The target is small ribosomal subunit protein bS20 from Gammaproteobacteria: MANTAQARKRVRQADTRRLRNMSQNSSMRTIIKKFNKMIESNMIKEAKEFFTDVVKKVDTMVTKKLIHLNRASRLKSRLSKKLAAHSSK

The starting binder is a 117-residue nanobody: QVQLVESGGGLVQSGDSLRLSCTASGRISGFASIGWYRQAPGKRRELVADIIPDNFIIYADSVKGRFTISRDNTKDTVYLQMNSLKPEDTAVYYCNAFDSKTFDFYWGKGTQVTVSS

Predicted structure:
Amino acid sequence: MANTAQARKRVRQADTRRLRNMSQNSSMRTIIKKFNKMIESNMIKEAKEFFTDVVKKVDTMVTKKLIHLNRASRLKSRLSKKLAAHSSK
Amino acid sequence: QVQLVESGGGLVQSGDSLRLSCTASGRISGFASIGWYRQAPGKRRELVADIIPDNFIIYADSVKGRFTISRDNTKDTVYLQMNSLKPEDTAVYYCNAFDSKTFDFYWGKGTQVTVSS
Repeated sequence: MANTAQARKRVRQADTRRLRNMSQNSSMRTIIKKFNKMIESNMIKEAKEFFTDVVKKVDTMVTKKLIHLNRASRLKSRLSKKLAAHSSK
Repeated sequence: QVQLVESGGGLVQSGDSLRLSCTASGRISGFASIGWYRQAPGKRRELVADIIPDNFIIYADSVKGRFTISRDNTKDTVYLQMNSLKPEDTAVYYCNAFDSKTFDFYWGKGTQVTVSS
């Protein structure tokens, strides 16, 4: 029979990791929404500064294997293009 | 309707410390982020520090190691502990919040910090 104490410990550890991963994904989505709202609110200088931190967060998510590199690259490219389009206006 | 009220600004000398507070009035549950911006005369408003969910904290490079942002979730209050103040830190400091439901920004009226040499 499996060790029930070890099984319960592993379930608790898996739940902790799942909650942390969900929190990391939620944080990334919030940062992106904040960035997009900065652009929509014509806070372009603030958005340029904030984009550096958006990139850092996205790259961290790749390092933690929470998103694939290709998804991260497409996301960064899309956000960079949005920023550039509003900066030339 | 949310209003942000800053306090703790003032005139200090180089090397001194100040602690800023930002308290929301009204319902502020669900802020996605809250933090501080500053604007010095003749300069654009810049980010100082920001708390994003899961305690992801951003600092401007110019304040890293000197300023510390913290949040008391039970009081919906954000603090900025400013140590080793320099004349370059002279600015109006604004509290800023990002609502998690409406995704709108809220700004305080600002508090003046003046650091003399």

The site is a helical surface where the target's lysines K33, K34 and K37 sit beside the hydrophobic I31, M38 and F50. The nanobody's CDR2 loop covers I31 and F50, its CDR3 loop lies over the lysines, and its framework R45 forms a salt bridge with target E46. Residues are numbered sequentially along each chain, without an antibody numbering scheme. All structures and outcomes here are computed, so real binding may differ.

The first trial is I52K/D54N/F103L/D104F, and the way I see the prediction, it is a large loss for binding. In the starting binder, I52 rests on target I31 and F50, and D104 pairs with target K37. The variant cannot be placed reliably. Putting a charge on a hydrophobic patch and removing a salt bridge are both plausible causes, but the four mutations cannot be separated.

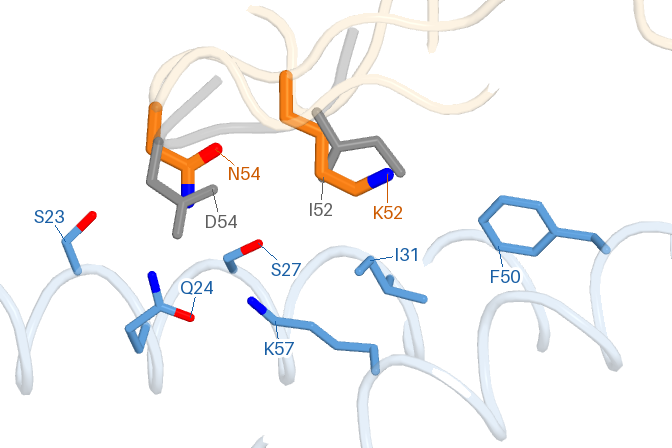
I52K and D54N overlaid on the earlier pose near target S23, I31 and F50, with old side chains gray, new ones orange and target residues blue. In every panel, a dashed line is a polar contact in that particular model; the text counts only contacts that most of the models share.

As a result of F56L, a great deal of predicted affinity is gained. This CDR2 phenylalanine lay against target I31, whereas leucine only grazes target K57. Elsewhere, binder Y37 meets target E46, and an unfavorable approach between binder K64 and target K56 disappears. The smaller side chain may let the wider interface settle. F56L becomes the best design so far.

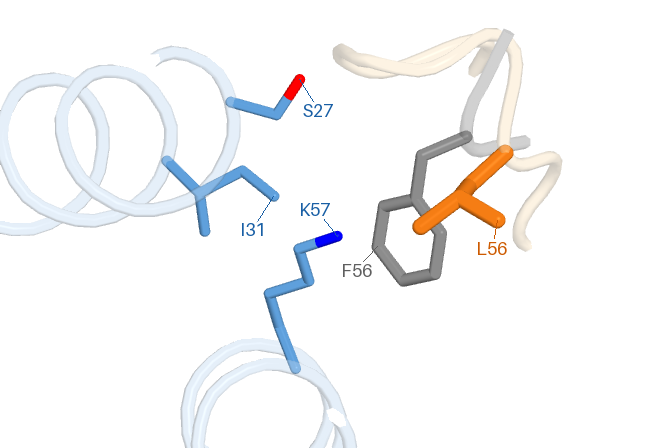
F56L with target S27, I31 and K57.

The modelled effect of P53T/D54E/I58K/F98Y, judged against the best design so far, is a reduction in binding. Binder K58 gains a salt bridge to target D53, and Y98 keeps the phenylalanine's lysine contacts. However, binder E54 gives up the aspartate's hydrogen bonds to target Q24 and S27 and its salt bridge to K57, which may outweigh the gains.

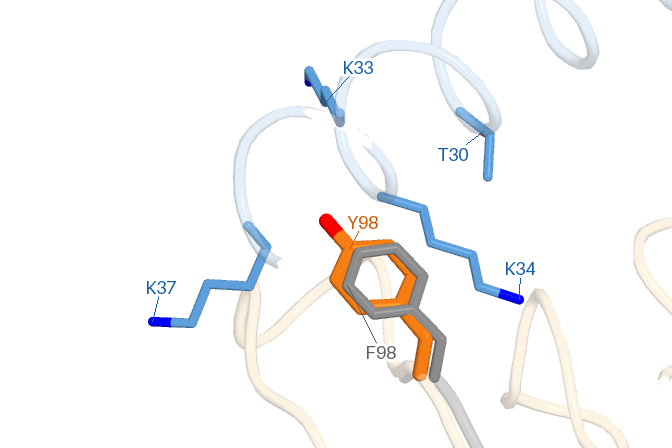
F98Y with target T30, K33, K34 and K37.

Relative to the best design so far, L56I/K101D/F103D/F105S is predicted to bind worse. Binder D103 forms salt bridges with target R29 and K33, but S105 loses the phenylalanine's hold on target K34, K37, M38 and M43, and the nanobody shifts. New charge pairs may be poor compensation for that hydrophobic cover.

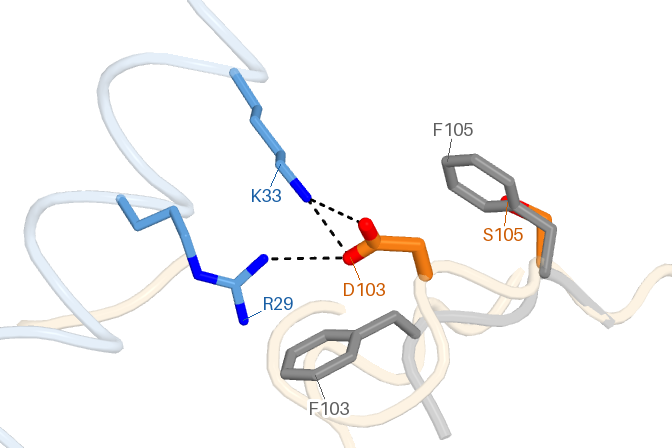
F105S and F103D near target R29 and K33, with the old binder overlaid on the new pose.

When P53G/D54E/I58P/D104G is introduced, predicted binding declines sharply. No dependable pose emerges. The mutations replace binder D54 and D104, which paired with target K57 and K37, and put a backbone-constraining proline where I58 met target F50 and D53. Any of the changes could contribute.

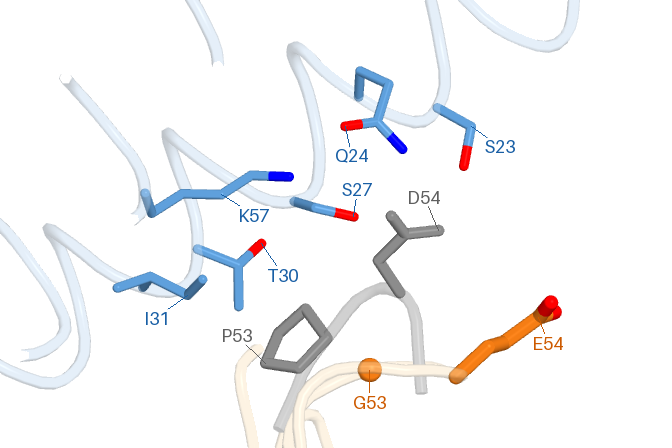
D54E and P53G overlaid on the earlier pose near target Q24, S27, T30 and K57.

The F103E variant, set against the best design so far, is a stronger binder in the prediction. The CDR3 phenylalanine leaned on target K33, while the glutamate makes a backbone hydrogen bond to target K37. An acidic residue plausibly suits these lysine-rich surroundings, although no salt bridge appears. F103E is carried forward with F56L.

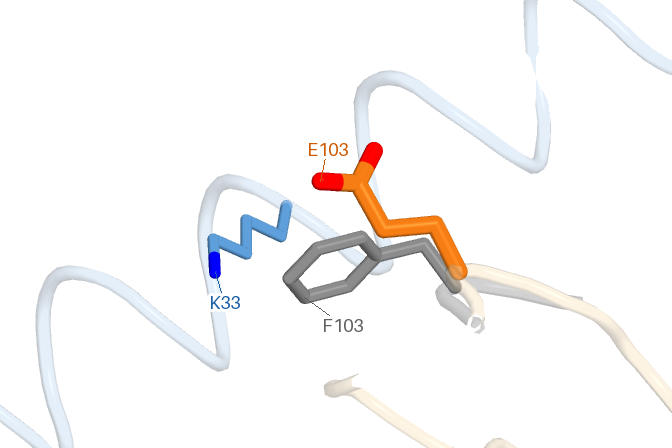
F103E with target K33.

As I read the prediction, S100T is a loss for binding. The CDR3 serine only brushed target T30 and K33, and threonine sits more firmly against K33. But binder Y37 leaves target E46, and binder K64 again approaches the like-charged target K56. The extra methyl group may buy local contact at the expense of the overall fit.

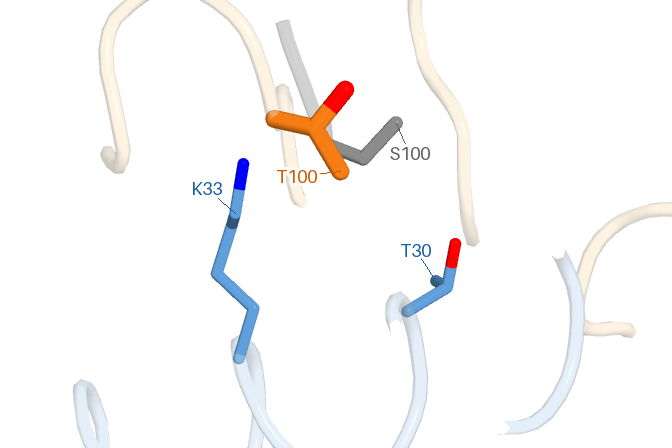
S100T with target T30 and K33.

With P53G/N55E/S100D/F105I, computed affinity is gained. Binder N55 had no lasting contact, but E55 hydrogen-bonds to target Q24 and S27 and takes over the K57 salt bridge from binder D54. Binder G53 and I105 touch less than their predecessors, D100 stays peripheral, and I52 gains a backbone hydrogen bond to target S27. The glutamate's network is an appealing explanation, though no variant isolates it. All four mutations join the best design so far.

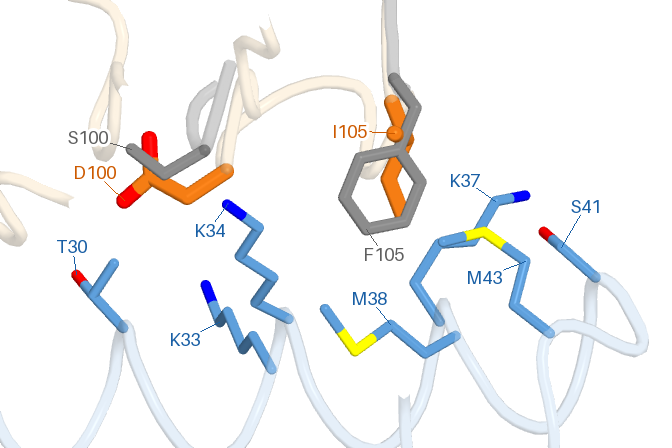
F105I and S100D with target T30, K33, K37, M38 and M43.

The expected effect of I105V on binding is a large reduction. The CDR3 isoleucine reaches target K37 and M38, while valine, one carbon smaller, reaches only K37. Binder W107 also loses target M43, and binder R45 loses its salt bridge to target E46. This position seems to need enough length to reach the methionine.

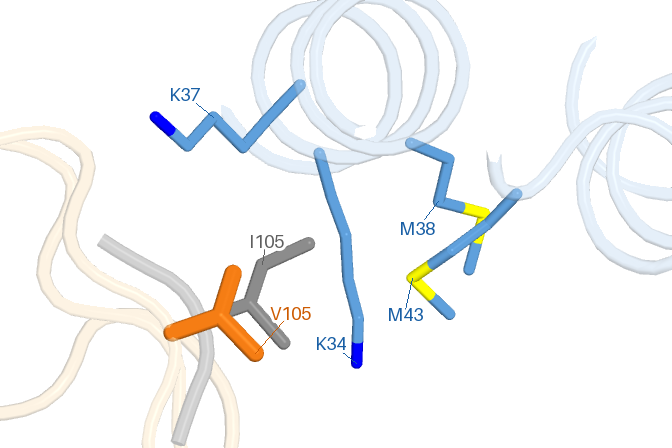
I105V with target K34, K37, M38 and M43.

Compared with the best design so far, I58M is predicted to bind far worse. Methionine keeps this CDR2 position's contact with target D53 and adds I31. Yet binder I52 loses its backbone hydrogen bond to target S27, and the salt bridge from binder R45 breaks. The longer side chain may nudge its neighbors out of place.

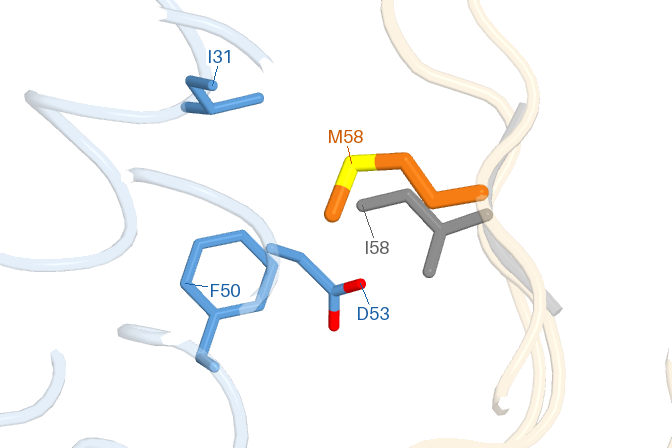
I58M with target I31, F50 and D53.

When G53F goes into the best design so far, modelled binding declines steeply. The CDR2 glycine lies just within reach of target S27, and the variant has no trustworthy pose. A bulky ring may not fit so close to the helix, but there are no new contacts to confirm this.

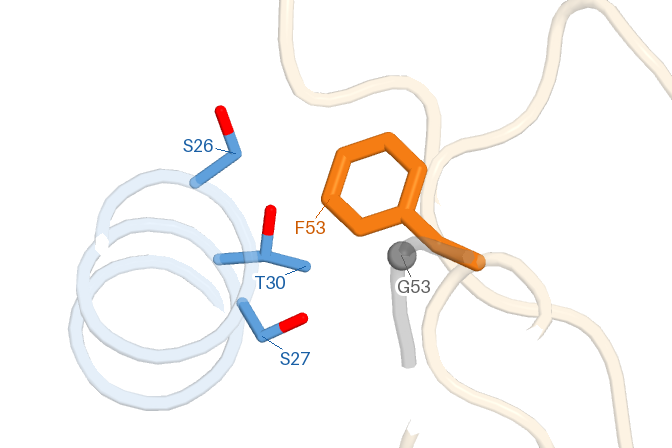
G53F with target S26, S27 and T30.

The F98W variant is computed to be a much weaker binder. In CDR3, F98 spans target T30, K33, K34 and K37, whereas tryptophan keeps the lysines and loses T30. Binder A32 also leaves T30, and binder I52 loses its hydrogen bond to target S27. The larger ring appears to disturb how the other loops sit.

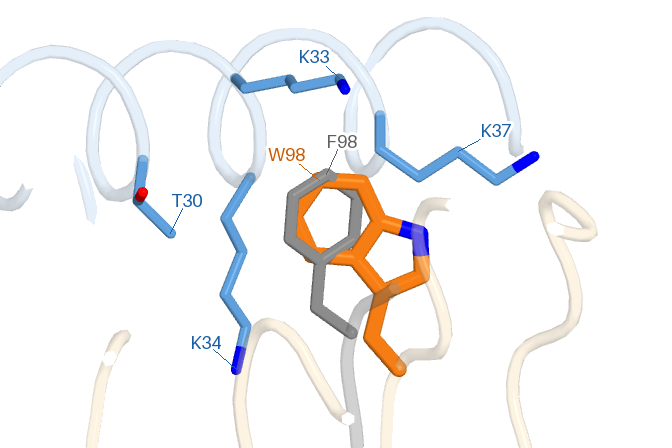
F98W with target T30, K33, K34 and K37.

The way I see it, D54Y/I58Y/F98E/I105H is a large predicted loss for binding. Binder F98 and I105, which covered the target from T30 to M38, become polar, and D54, which hydrogen-bonded to target S23, becomes bulky. Losing hydrophobic contact is a reasonable suspect, but without a credible pose the cause stays open.

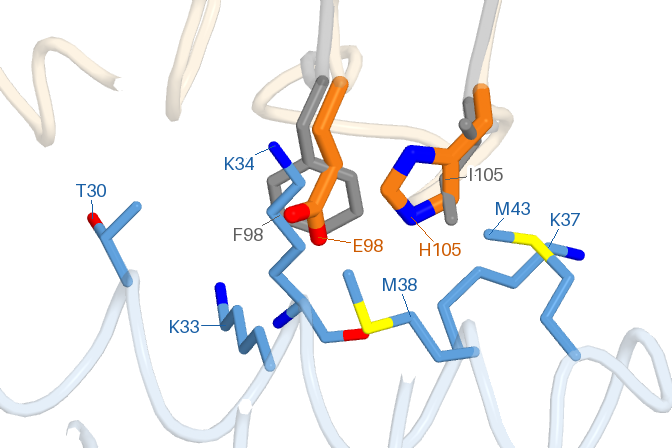
F98E and I105H overlaid on the earlier pose near target K33, K34, K37 and M38.

As a result of L56Q, much predicted affinity is lost. Binder L56 now rests against target K57, and glutamine hydrogen-bonds to that lysine while touching target S27. Meanwhile, binder I52 loses target F50 and its hydrogen bond to S27, and binder R45 loses its salt bridge. The new polar contact apparently cannot pay for these changes.

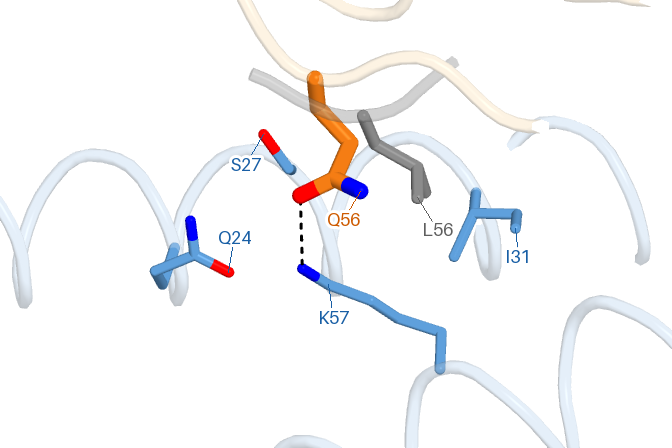
L56Q with target Q24, S27, I31 and K57.

The computed effect of L56N, judged against the best design so far, is a large reduction in binding. Asparagine trades the leucine's contact with target K57 for hydrogen bonds to target S23 and Q24. Again, binder R45 loses its salt bridge and I52 its backbone hydrogen bond. A polar residue here may draw CDR2 into a less favorable arrangement.

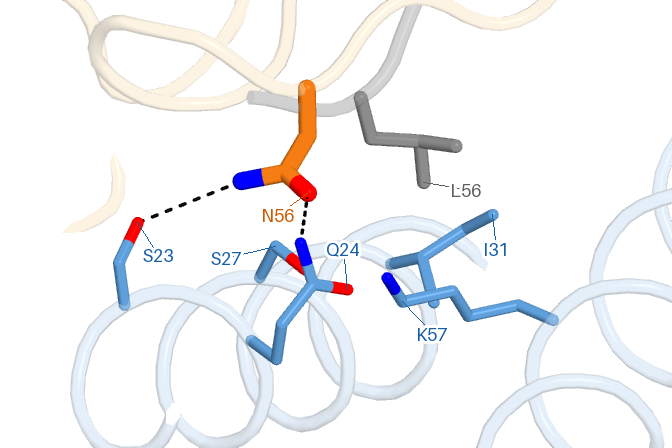
L56N with target S23, Q24, S27 and K57.

Relative to the best design so far, F98L is expected to bind far worse. Leucine retains target K33 and K34 but misses T30 and K37. Binder E103 gains a salt bridge to target K33 while losing its backbone hydrogen bond to K37. Taken with the tryptophan result, this suggests that phenylalanine's size and shape both matter.

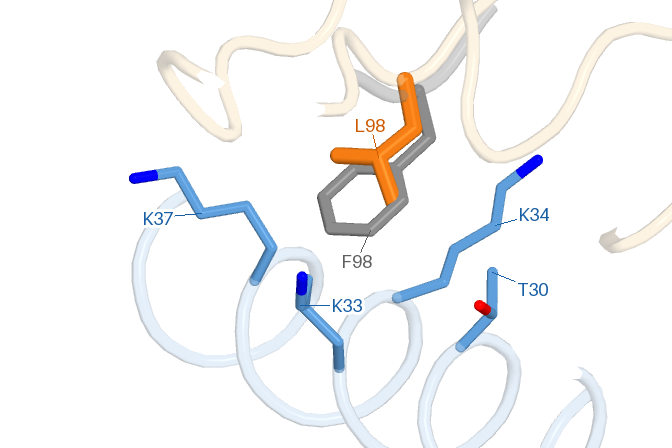
F98L with target T30, K33, K34 and K37.

When A32V/S33F/D54S/E55T is introduced, predicted binding falls a long way. In CDR1, the small A32 touched target T30 and S33 hydrogen-bonded to target K34. In CDR2, D54 and E55 engaged target S23, Q24, S27 and K57. The variant's placement is uncertain, so crowding in one loop and lost polar bonds in the other remain guesses.

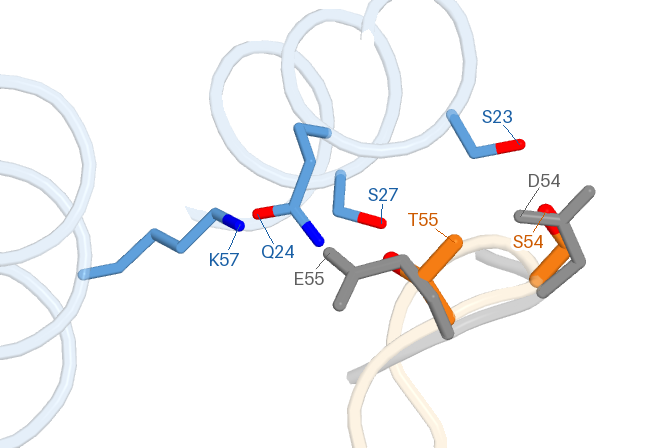
E55T and D54S overlaid on the earlier pose near target S23, Q24, S27 and K57.

The L56V variant, set against the best design so far, is a much weaker binder in the prediction. Leucine lay against target K57, while valine yields no reliable pose to inspect. Valine is shorter and branches nearer the backbone, so hydrophobicity alone seems insufficient here.

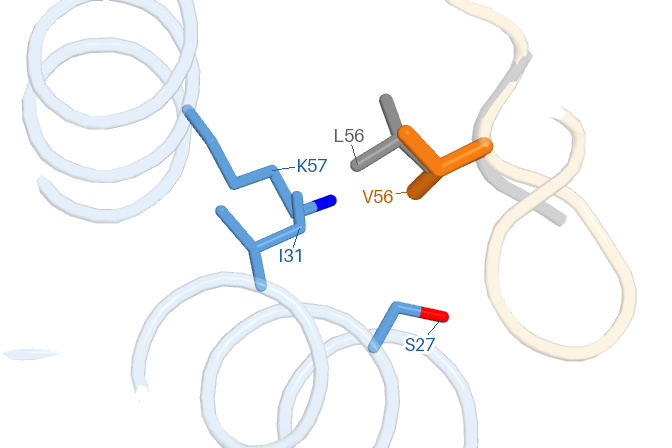
L56V with target S27, I31 and K57.

The best design overall carries P53G/N55E/F56L/S100D/F103E/F105I, has a confidently modelled interface, and is predicted to bind far better than the start: QVQLVESGGGLVQSGDSLRLSCTASGRISGFASIGWYRQAPGKRRELVADIIGDELIIYADSVKGRFTISRDNTKDTVYLQMNSLKPEDTAVYYCNAFDDKTEDIYWGKGTQVTVSS

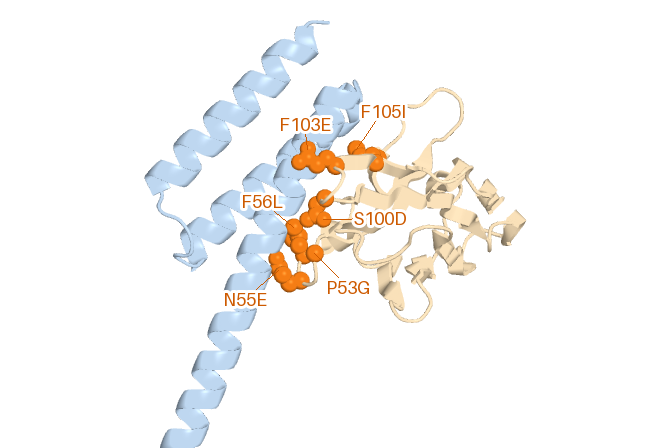
The final complex, with the target pale blue, the binder pale orange and side chains that differ from the start as orange spheres.

So what does this target want? Along its lysine-rich helix, the predictions favor well-sized hydrophobic side chains, which can lie against the lysines' carbon stems. Binder position 98 does better with phenylalanine than with tryptophan or leucine, and position 105 does better with isoleucine, which reaches target M38, than with valine. At nearby binder position 103, glutamate beats phenylalanine. Binder S33, D50 and N96 supply polar partners for target K34, though none was tested alone.

In CDR2, the predictions favor keeping I52 over target I31 and F50, glycine over phenylalanine at 53, leucine at 56, and isoleucine over methionine at 58. The favored design also has E55 bonding to target Q24, S27 and K57, although that mutation arrived in a group.

The predictions argue against aromatic, amide or shorter side chains at binder position 56, and against threonine in place of serine at 100. Above all, they caution against counting a new local contact as progress. Several weaker variants gain one while losing the salt bridge from binder R45 to target E46 or the backbone hydrogen bond from binder I52 to target S27, so each mutation is best judged across the whole interface.